# Editing a minibinder against pyridoxamine 5'-phosphate oxidase

The site on this pyridoxamine 5'-phosphate oxidase, from unclassified Hydrogenophilales, posed a mixed chemical problem. Nonpolar side chains lay among charges of both signs, so the 88-residue binder had to cover greasy surface without stranding polar groups. All structures and outcomes were computed from predicted interfaces, not measured.

Target sequence: MAGLIRASLSPAWTDFLENQPFFFMATANSRGECDCSLRAREFDASGQPYPLLKVLDAQTLVFPDYSGNKLYNSLGNILVNPHVGLLFVDFQQRARARINGSARIVEERAAYLDLWPLALRYVVVEIRQAYPNCKARIPKMTLVSPSDAFFDE

Starting binder: HSGFSFANLNPENRRELIRLADEILERFNLTPKDRAAVEAFRDVLRAGGSAEAAAERFADLKDYLQLGGRLNNPEVEARYDRIREIAQ

Modelled complex:
């Protein structure tokens, strides 16, 4: 994986990221004190998942923030230190990927209402680095059921 | 930039790259998107494409194989690594 750090996403990246069930997000406040949290899909009333995130273009992605979410420390960190790290782990394909970037909070609910009608706000990430790790030492796992998804929030 | 040049894309290297891509396509089950990326790389080489065109296709191929976990198979990885070596 060394030697292939991208500043922009190819179509393969869009497909990979938009099909993940969850990711981990690292933030830090202005004093360098870290928070690490998990982001997973929310579900509509019929049990169908909302998108985890949306790749807006080759250098930008967005994901929602919901009122029941434990992201409050991460949002506070983003407001004073926009640097974020995103870790994606695909247990079925035994692959992982990292995105480092600069986050900002979008308070206007209408901005992505068509994607996330219940979101209270959004986080937009401008991508600085993206790199995969194809030799992941990750156990192979299978999602048993959407109703049994790892990250029922 | 991807960091791939294919600056030494002589006829021998072009044939070897085509052979390696063909082996990946013939010997391993790939998703349609992974297959299309490998085919695009092979086809540009078969058509006499430039080093720049080859590098562009290889950058796409690399992303598909890495993010899809195809390089966990050491036989796929060996062929990929040989292509990468020629790309330097």
């Amino acid at each position: 994986m060394a030697g292939l750090i991208r500043a922009s996403l190819s179509p393969a990246w869009t497909d990979f990221l938009e099909n993940q069930p969850f990711f981990f997000m690292a933030t830090a406040n202005s004093r360098g004190e870290c928070d690490c949290s998990l982001r997973a899909r929310e579900f509509d009333a019929s049990g169908q998942p909302y998108p985890l995130l949306k790749v807006l273009d080759a250098q930008t992605l967005v994901f929602p923030d919901y009122s029941g979410n434990k992201l409050y420390n991460s949002l506070g960190n983003i407001l004073v230190n926009p640097h974020v790290g995103l870790l994606f782990v695909d247990f079925q394909q035994r692959a992982r990927a990292r995105i480092n970037g600069s986050a900002r909070i979008v308070e206007e609910r209408a901005a992505y209402l068509d994607l996330w009608p219940l979101a209270l706000r959004y986080v937009v990430v401008e991508i600085r680095q993206a790199y995969p790790n194809c030799k992941a030492r990750i156990p192979k796992m299978t999602l048993v059921s959407p109703s049994d998804a790892f990250f029922d929030e | 930039h991807s960091g791939f040049s294919f600056a030494n894309l002589n006829p021998e290297n072009r044939r070897e790259l085509i052979r390696l891509a063909d082996e990946i396509l013939e010997r391993f089950n790939l998703t349609p998107k992974d297959r299309a990326a490998v085919e695009a790389f092979r086809d540009v080489l078969r058509a006499g494409g430039s080093a720049e065109a080859a590098a562009e296709r290889f950058a796409d191929l690399k992303d598909y194989l890495q993010l899809g976990g195809r390089l966990n198979n050491p036989e796929v990885e060996a062929r990929y690594d040989r292509i990468r070596e020629i790309a330097q």

## Round 1: Phe4Ile, Tyr64Glu, Glu77Asn

Binder Phe4 grazed target Leu4, Tyr64 rested on target Ala12, and Glu77 paired with target Lys135. With all three replaced, the design was far less likely to bind, by the model, and had no reliable placement. A charge beside nonpolar Ala12 may have been costly, but no edit was isolated.

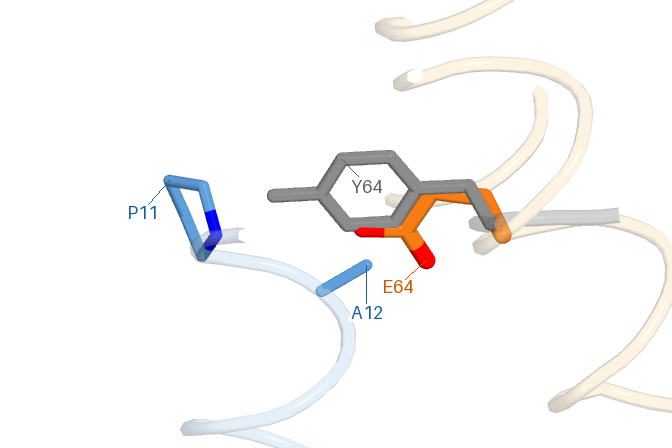
Tyr64Glu near target Pro11 and Ala12, with the old side chain gray, the new one orange and target residues blue. Only one of the repeated predictions is pictured each time, with dashes for its possible hydrogen bonds; the text counts only contacts that most of the models share.

## Round 2: Tyr64Trp

Tyr64, in the binder's third helix, lay against target Ala12. Tryptophan made the modelled interaction stronger and entered the working design. It touched target Pro11 and Asp15 as well as Ala12, so the larger ring probably helped by covering more of that helix.

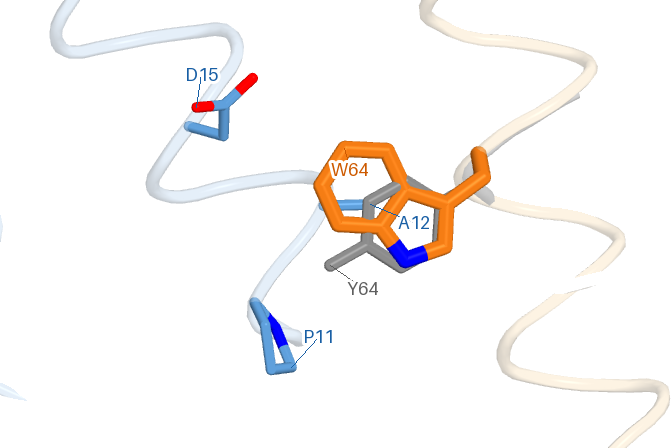
Tyr64Trp with target Pro11, Ala12 and Asp15.

## Round 3: Lys62Ser, Gln66Ile, Leu71Gly

Binder Lys62 now had no stable contact, Gln66 lay on target Pro132 and Cys134, and loop residue Leu71 met target Cys134. The variant was expected to be a weaker binder and was dropped. Ile66 added target Met1 and Asn133, and binder Asp60 paired with target Arg6. However, Gly71 barely reached the target, and binder Lys33 and Arg70 lost contacts, which perhaps outweighed the gains.

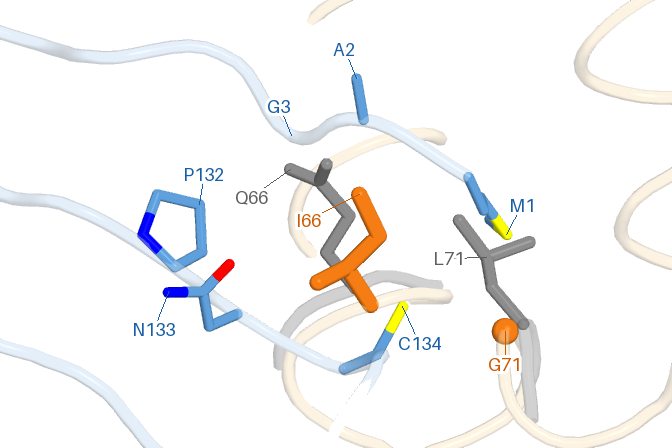
Gln66Ile and Leu71Gly near target Met1, Pro132 and Cys134.

## Round 4: Leu67Ile, Leu71Val, Asn72His, Glu77Pro

Binder Leu67 nestled among target Ala12, Trp13, Phe16 and Pro132, and Leu71 touched target Cys134. Asn72 hydrogen-bonded to the target backbone at Arg94 and Ala136, while Glu77 paired with target Lys135. Predicted binding became much weaker, with no dependable arrangement. Reshaping Leu67 or putting proline into a helix could each have been responsible.

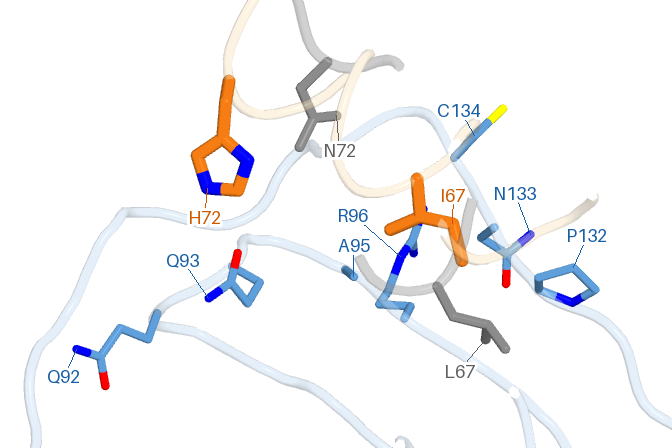
Leu67Ile and Asn72His near target Gln93, Ala95 and Pro132.

## Round 5: Leu71Gly

This edit alone removed the binder side chain lying against target Cys134. The model found binding far less likely and could not settle on a complex. In this background, the loop apparently needed leucine's packing or its restraint on backbone motion.

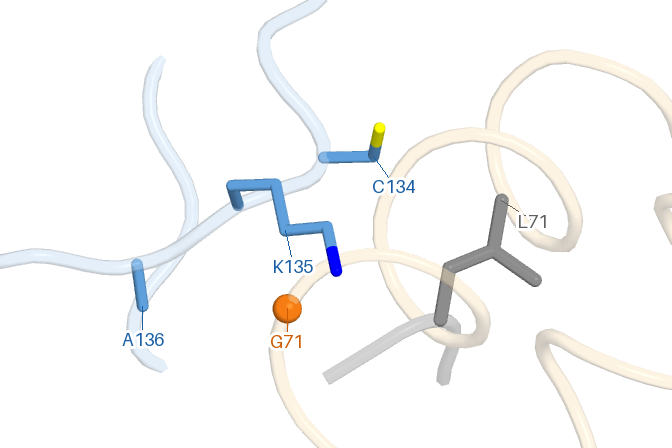
Leu71Gly beside target Cys134, Lys135 and Ala136.

## Round 6: Asn29Pro, Gln66Ile, Arg70Lys

Binder Asn29 had no lasting contact, Gln66 covered target Pro132 and Cys134, and Arg70 hydrogen-bonded to target Gln93. The modelled interaction grew stronger, and all three edits were kept. Ile66 covered the same residues, Lys70 only brushed Gln93, and binder Leu71 loosened from Cys134. Isoleucine plausibly suited the nonpolar patch, though it had also appeared in round 3's weaker variant and was never tested alone.

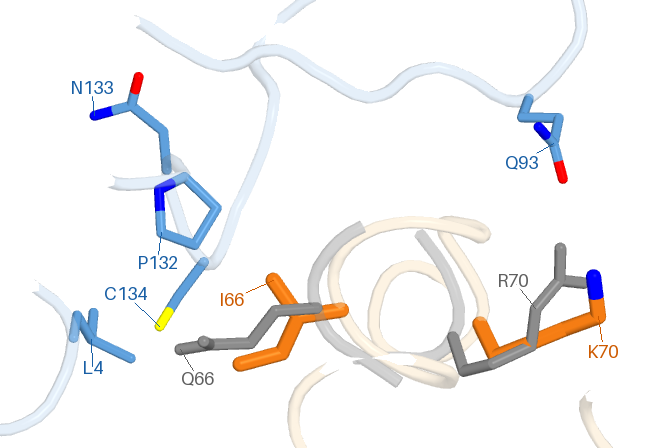
Gln66Ile and Arg70Lys with target Gln93, Pro132 and Cys134.

## Round 7: Lys62His, Leu71Ile, Glu77Arg

Binder Lys62 sat near the like charge of target Arg6, Leu71 skimmed target Cys134, and Glu77 paired with target Lys135. A much weaker binder was predicted. His62 and Ile71 settled against target Leu4 and Cys134, respectively, but Arg77 found no partner. Reversing the charge that had complemented Lys135 was a plausible cause.

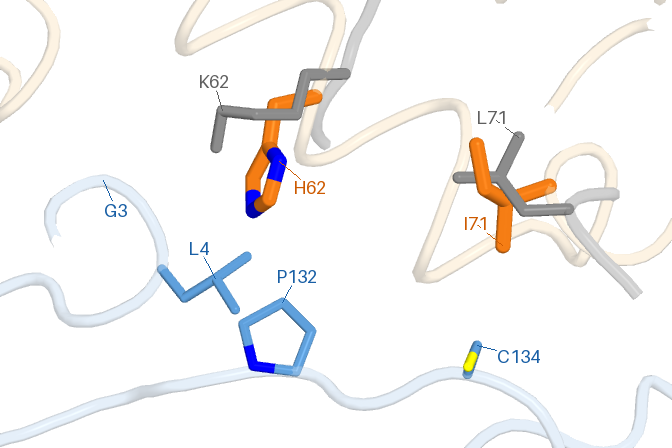
Lys62His and Leu71Ile with target Leu4 and Cys134.

## Round 8: Ala40Arg, Ile66Pro, Ile83Met

Of these binder residues, only Ile66 consistently touched the target, at Pro132 and Cys134. The changes made binding far less likely in the model, which gave no trustworthy placement. Proline, lacking a backbone hydrogen-bond donor, may have distorted the main contact helix.

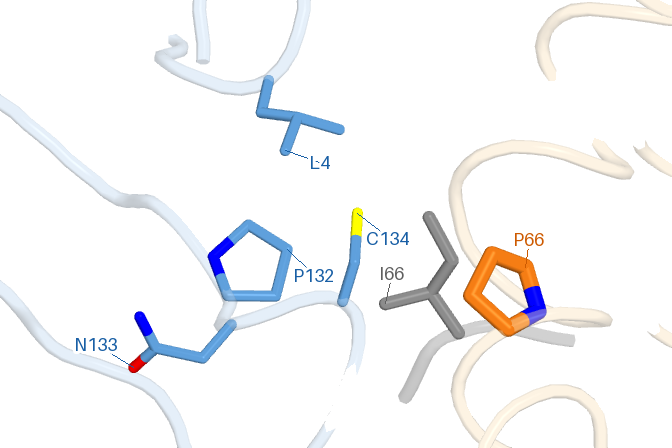
Ile66Pro near target Pro132, Asn133 and Cys134.

## Round 9: Asp34Glu

Asp34, in the binder's second helix, had no regular target partner. Lengthening it gave a stronger expected binder, which became the working design. Glu34 also stayed clear of the target, so contacts did not explain the gain; glutamate's greater helix preference may have contributed.

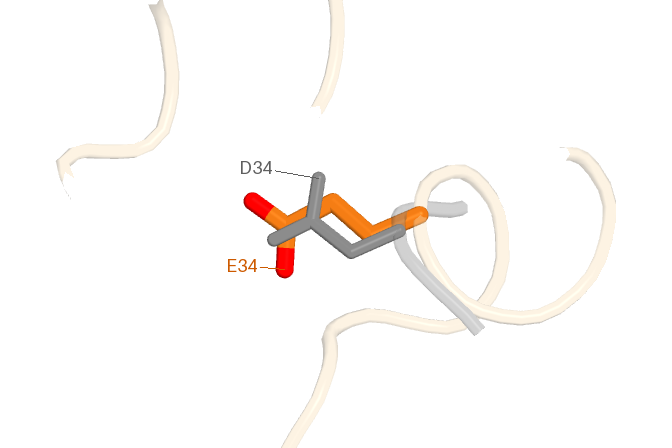
Asp34Glu, with no target residue close enough to draw.

## Round 10: Asp63Asn, Ile66Lys, Leu67Phe, Gly68Ala

Binder Asp63 formed a salt bridge with target Arg6 and a hydrogen bond with target Ser10. Ile66 and Leu67 occupied their nonpolar patches, and Gly68 grazed target Gln93. The modelled interaction weakened sharply, leaving the binder's position uncertain. Lost charge pairing, lysine on a greasy surface and crowding were all possible causes.

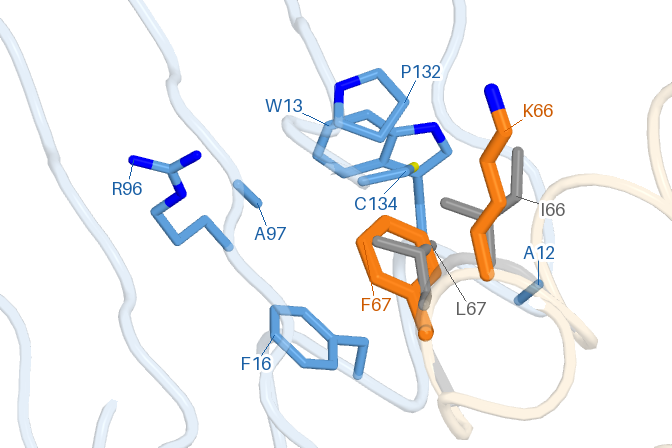
Leu67Phe and Ile66Lys near target Trp13, Phe16 and Pro132.

## Round 11: His1Ile, Asp63Thr, Gly69Thr

Binder His1 made no sustained contact, Asp63 held target Arg6 and Ser10, and Gly69 lightly touched target Gln93 and Ala95. By the model, this variant was much less likely to bind, and no credible complex emerged. As in round 10, Asp63 lost its charge and a glycine gained a side chain, so either could have mattered.

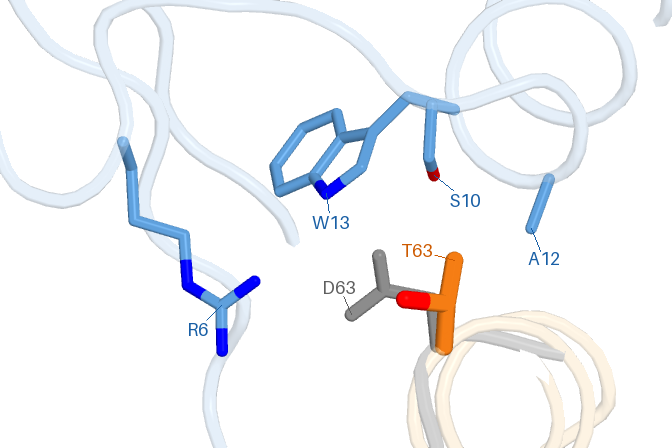
Asp63Thr near target Arg6 and Ser10.

## Round 12: Pro11Asp, Lys62Ser, Leu71Gly, Val76Ile

Binder Lys62 remained near target Arg6, while Pro11, Leu71 and Val76 had no persistent contacts. Predicted binding strengthened, and all four edits were carried forward. Ser62 brushed target Ala2, Gly3 and Leu4, and Gly71 skimmed target Met1 and Cys134. Binder Phe4 met target Leu4, while Asp60 and the Ala59 backbone engaged target Arg6.

Removing lysine may have relieved repulsion, although round 3 gained these same contacts without a net benefit. Unlike in rounds 3 and 5, Leu71 had already left Cys134, perhaps making it expendable.

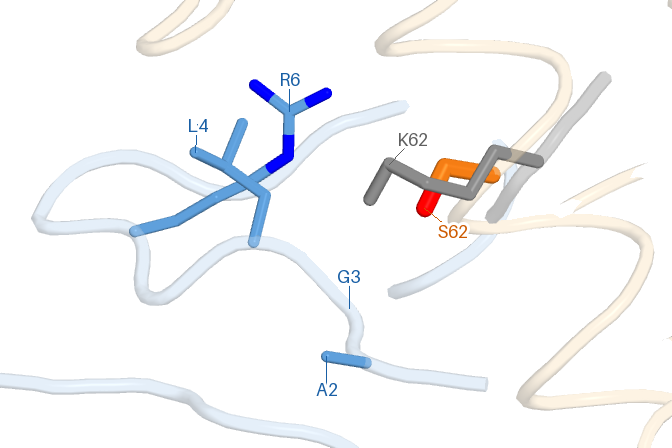
Lys62Ser with target Ala2, Gly3, Leu4 and Arg6.

## Round 13: Gly3Ile, Ser62His, Trp64Val, Ile66Val

Binder Gly3 and Ser62 lightly touched the target's N-terminal loop. Trp64 covered target Pro11, Ala12 and Asp15, and Ile66 spanned target Met1 and Pro132 through Cys134. The result was expected to be a far weaker binder. His62 hydrogen-bonded to the target Leu4 backbone, but Val64 only grazed Ala12, Val66 lost Asn133, and binder Asp60 released target Arg6. Reduced coverage was a likely contributor, consistent with round 2.

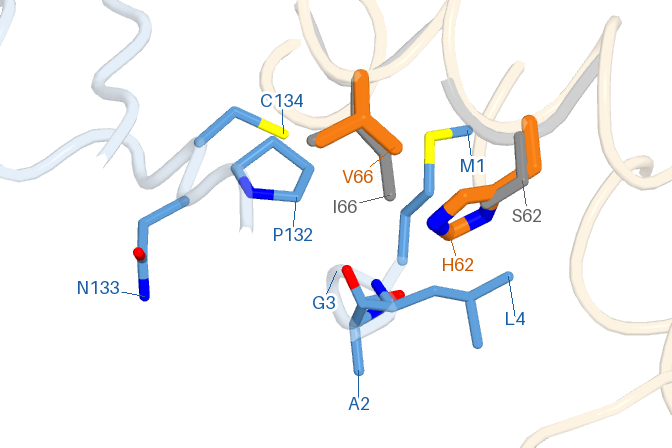
Ile66Val and Ser62His with target Met1, Leu4, Pro132 and Cys134.

## Round 14: Arg84Val

Arg84, in the binder's fourth helix, leaned on target Ala2 and hydrogen-bonded to its backbone. Valine left the modelled interaction essentially unchanged and was not kept. It made no stable contact, suggesting that arginine's bond contributed little.

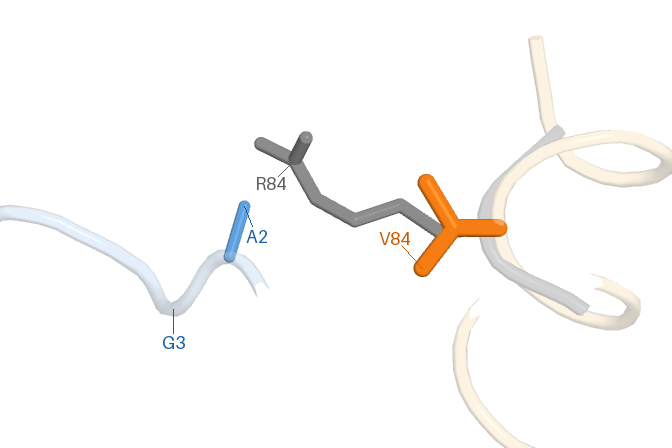
Arg84Val near target Ala2 and Gly3.

## Round 15: Glu77Leu

Binder Glu77 now lay against target Met1 and hydrogen-bonded to its backbone. With leucine, the design was less likely to bind, by the model. Leu77 found no partner, and binder Leu65 and Arg84 lost packing against target Met1 and Ala2, respectively. Glutamate probably helped hold the target's N-terminus in place.

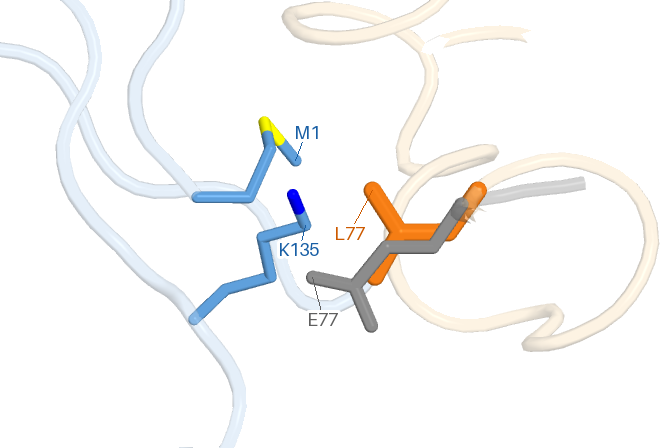
Glu77Leu near target Met1 and Lys135.

## Round 16: Ala21Ser

Ala21, in the binder's first helix, had no steady partner on the target. Predicted binding stayed about level, and alanine was retained. Ser21 made no contact either. The bridge from binder Asp60 to target Arg6 disappeared, suggesting that it was dispensable.

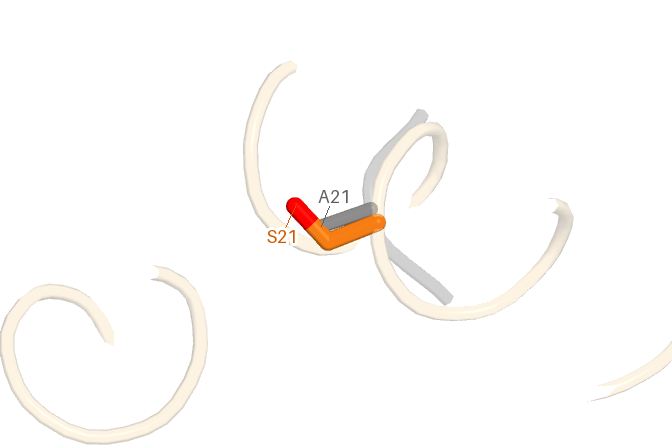
Ala21Ser, with no target residue within drawing range.

## Round 17: Glu52Arg

Glu52, in the binder's third helix, did not engage the target. Reversing its charge made no appreciable difference to modelled binding, and the edit was set aside. Arg52 likewise stayed off the interface, which probably explained the tolerance.

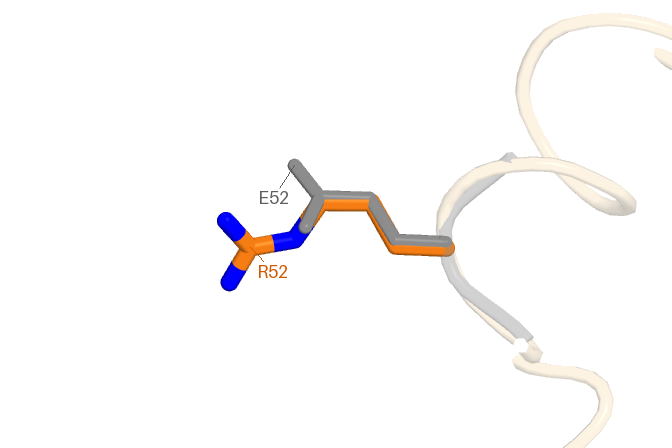
Glu52Arg, with no target residue near enough to show.

## Round 18: Lys33Pro

Binder Lys33 formed a salt bridge with target Asp15. The proline variant was expected to bind about equally well and was not adopted. Pro33 lost the bridge, implying that this charge pair added little.

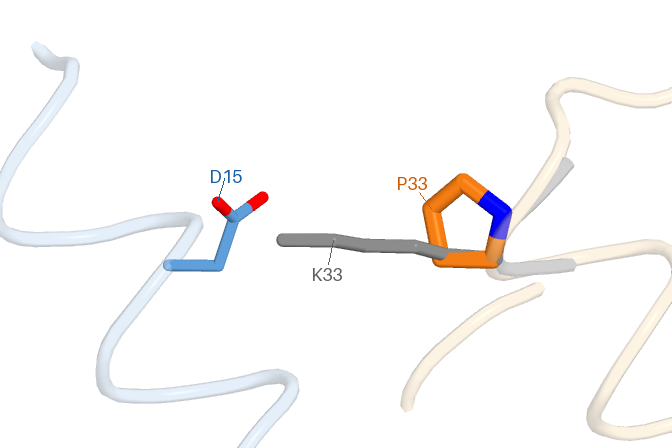
Lys33Pro near target Asp15.

## The final design

The best design came from round 12 and combined Pro11Asp, Asn29Pro, Asp34Glu, Lys62Ser, Tyr64Trp, Gln66Ile, Arg70Lys, Leu71Gly and Val76Ile. It was expected to be a far stronger binder than the start, with a confidently predicted interface.

Final binder: HSGFSFANLNDENRRELIRLADEILERFPLTPKERAAVEAFRDVLRAGGSAEAAAERFADLSDWLILGGKGNNPEIEARYDRIREIAQ

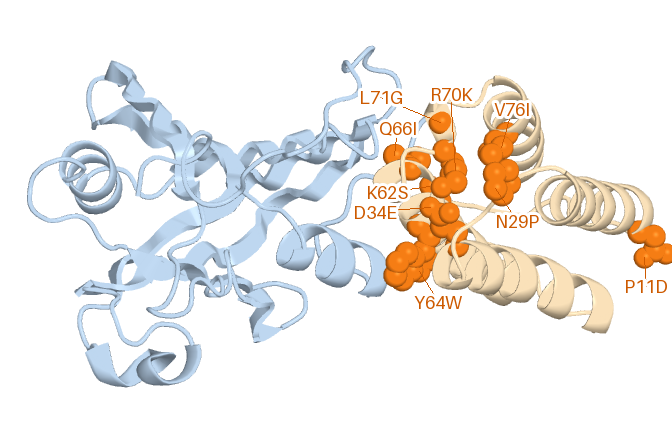
The final complex, with the target pale blue, the binder pale orange and side chains changed from the start as orange spheres.

## What the target wanted

The predictions favored an interface centered on the binder's third helix. The clearest preference was a large aromatic at position 64, covering target Pro11, Ala12 and Asp15. Combined edits pointed less firmly to leucine at 67 against target Trp13 and Phe16, isoleucine at 66 against target Pro132 and Cys134, an acid at 63 for target Arg6 and Ser10, and a small neutral residue at 62.

Beyond that helix, glutamate was favored at 77, where it held target Met1 alongside binder Tyr80, and at 34, away from the target. Binder Asn72 bonded to the target Arg94 backbone, whereas the contacts of Lys33 and Arg84 appeared optional.

The predictions argued against replacing Glu77 or removing Leu71 while it still rested on target Cys134. More tentatively, they disfavored shrinking position 64, neutralizing 63, placing proline or charge at 66, and enlarging the glycines at 68 and 69.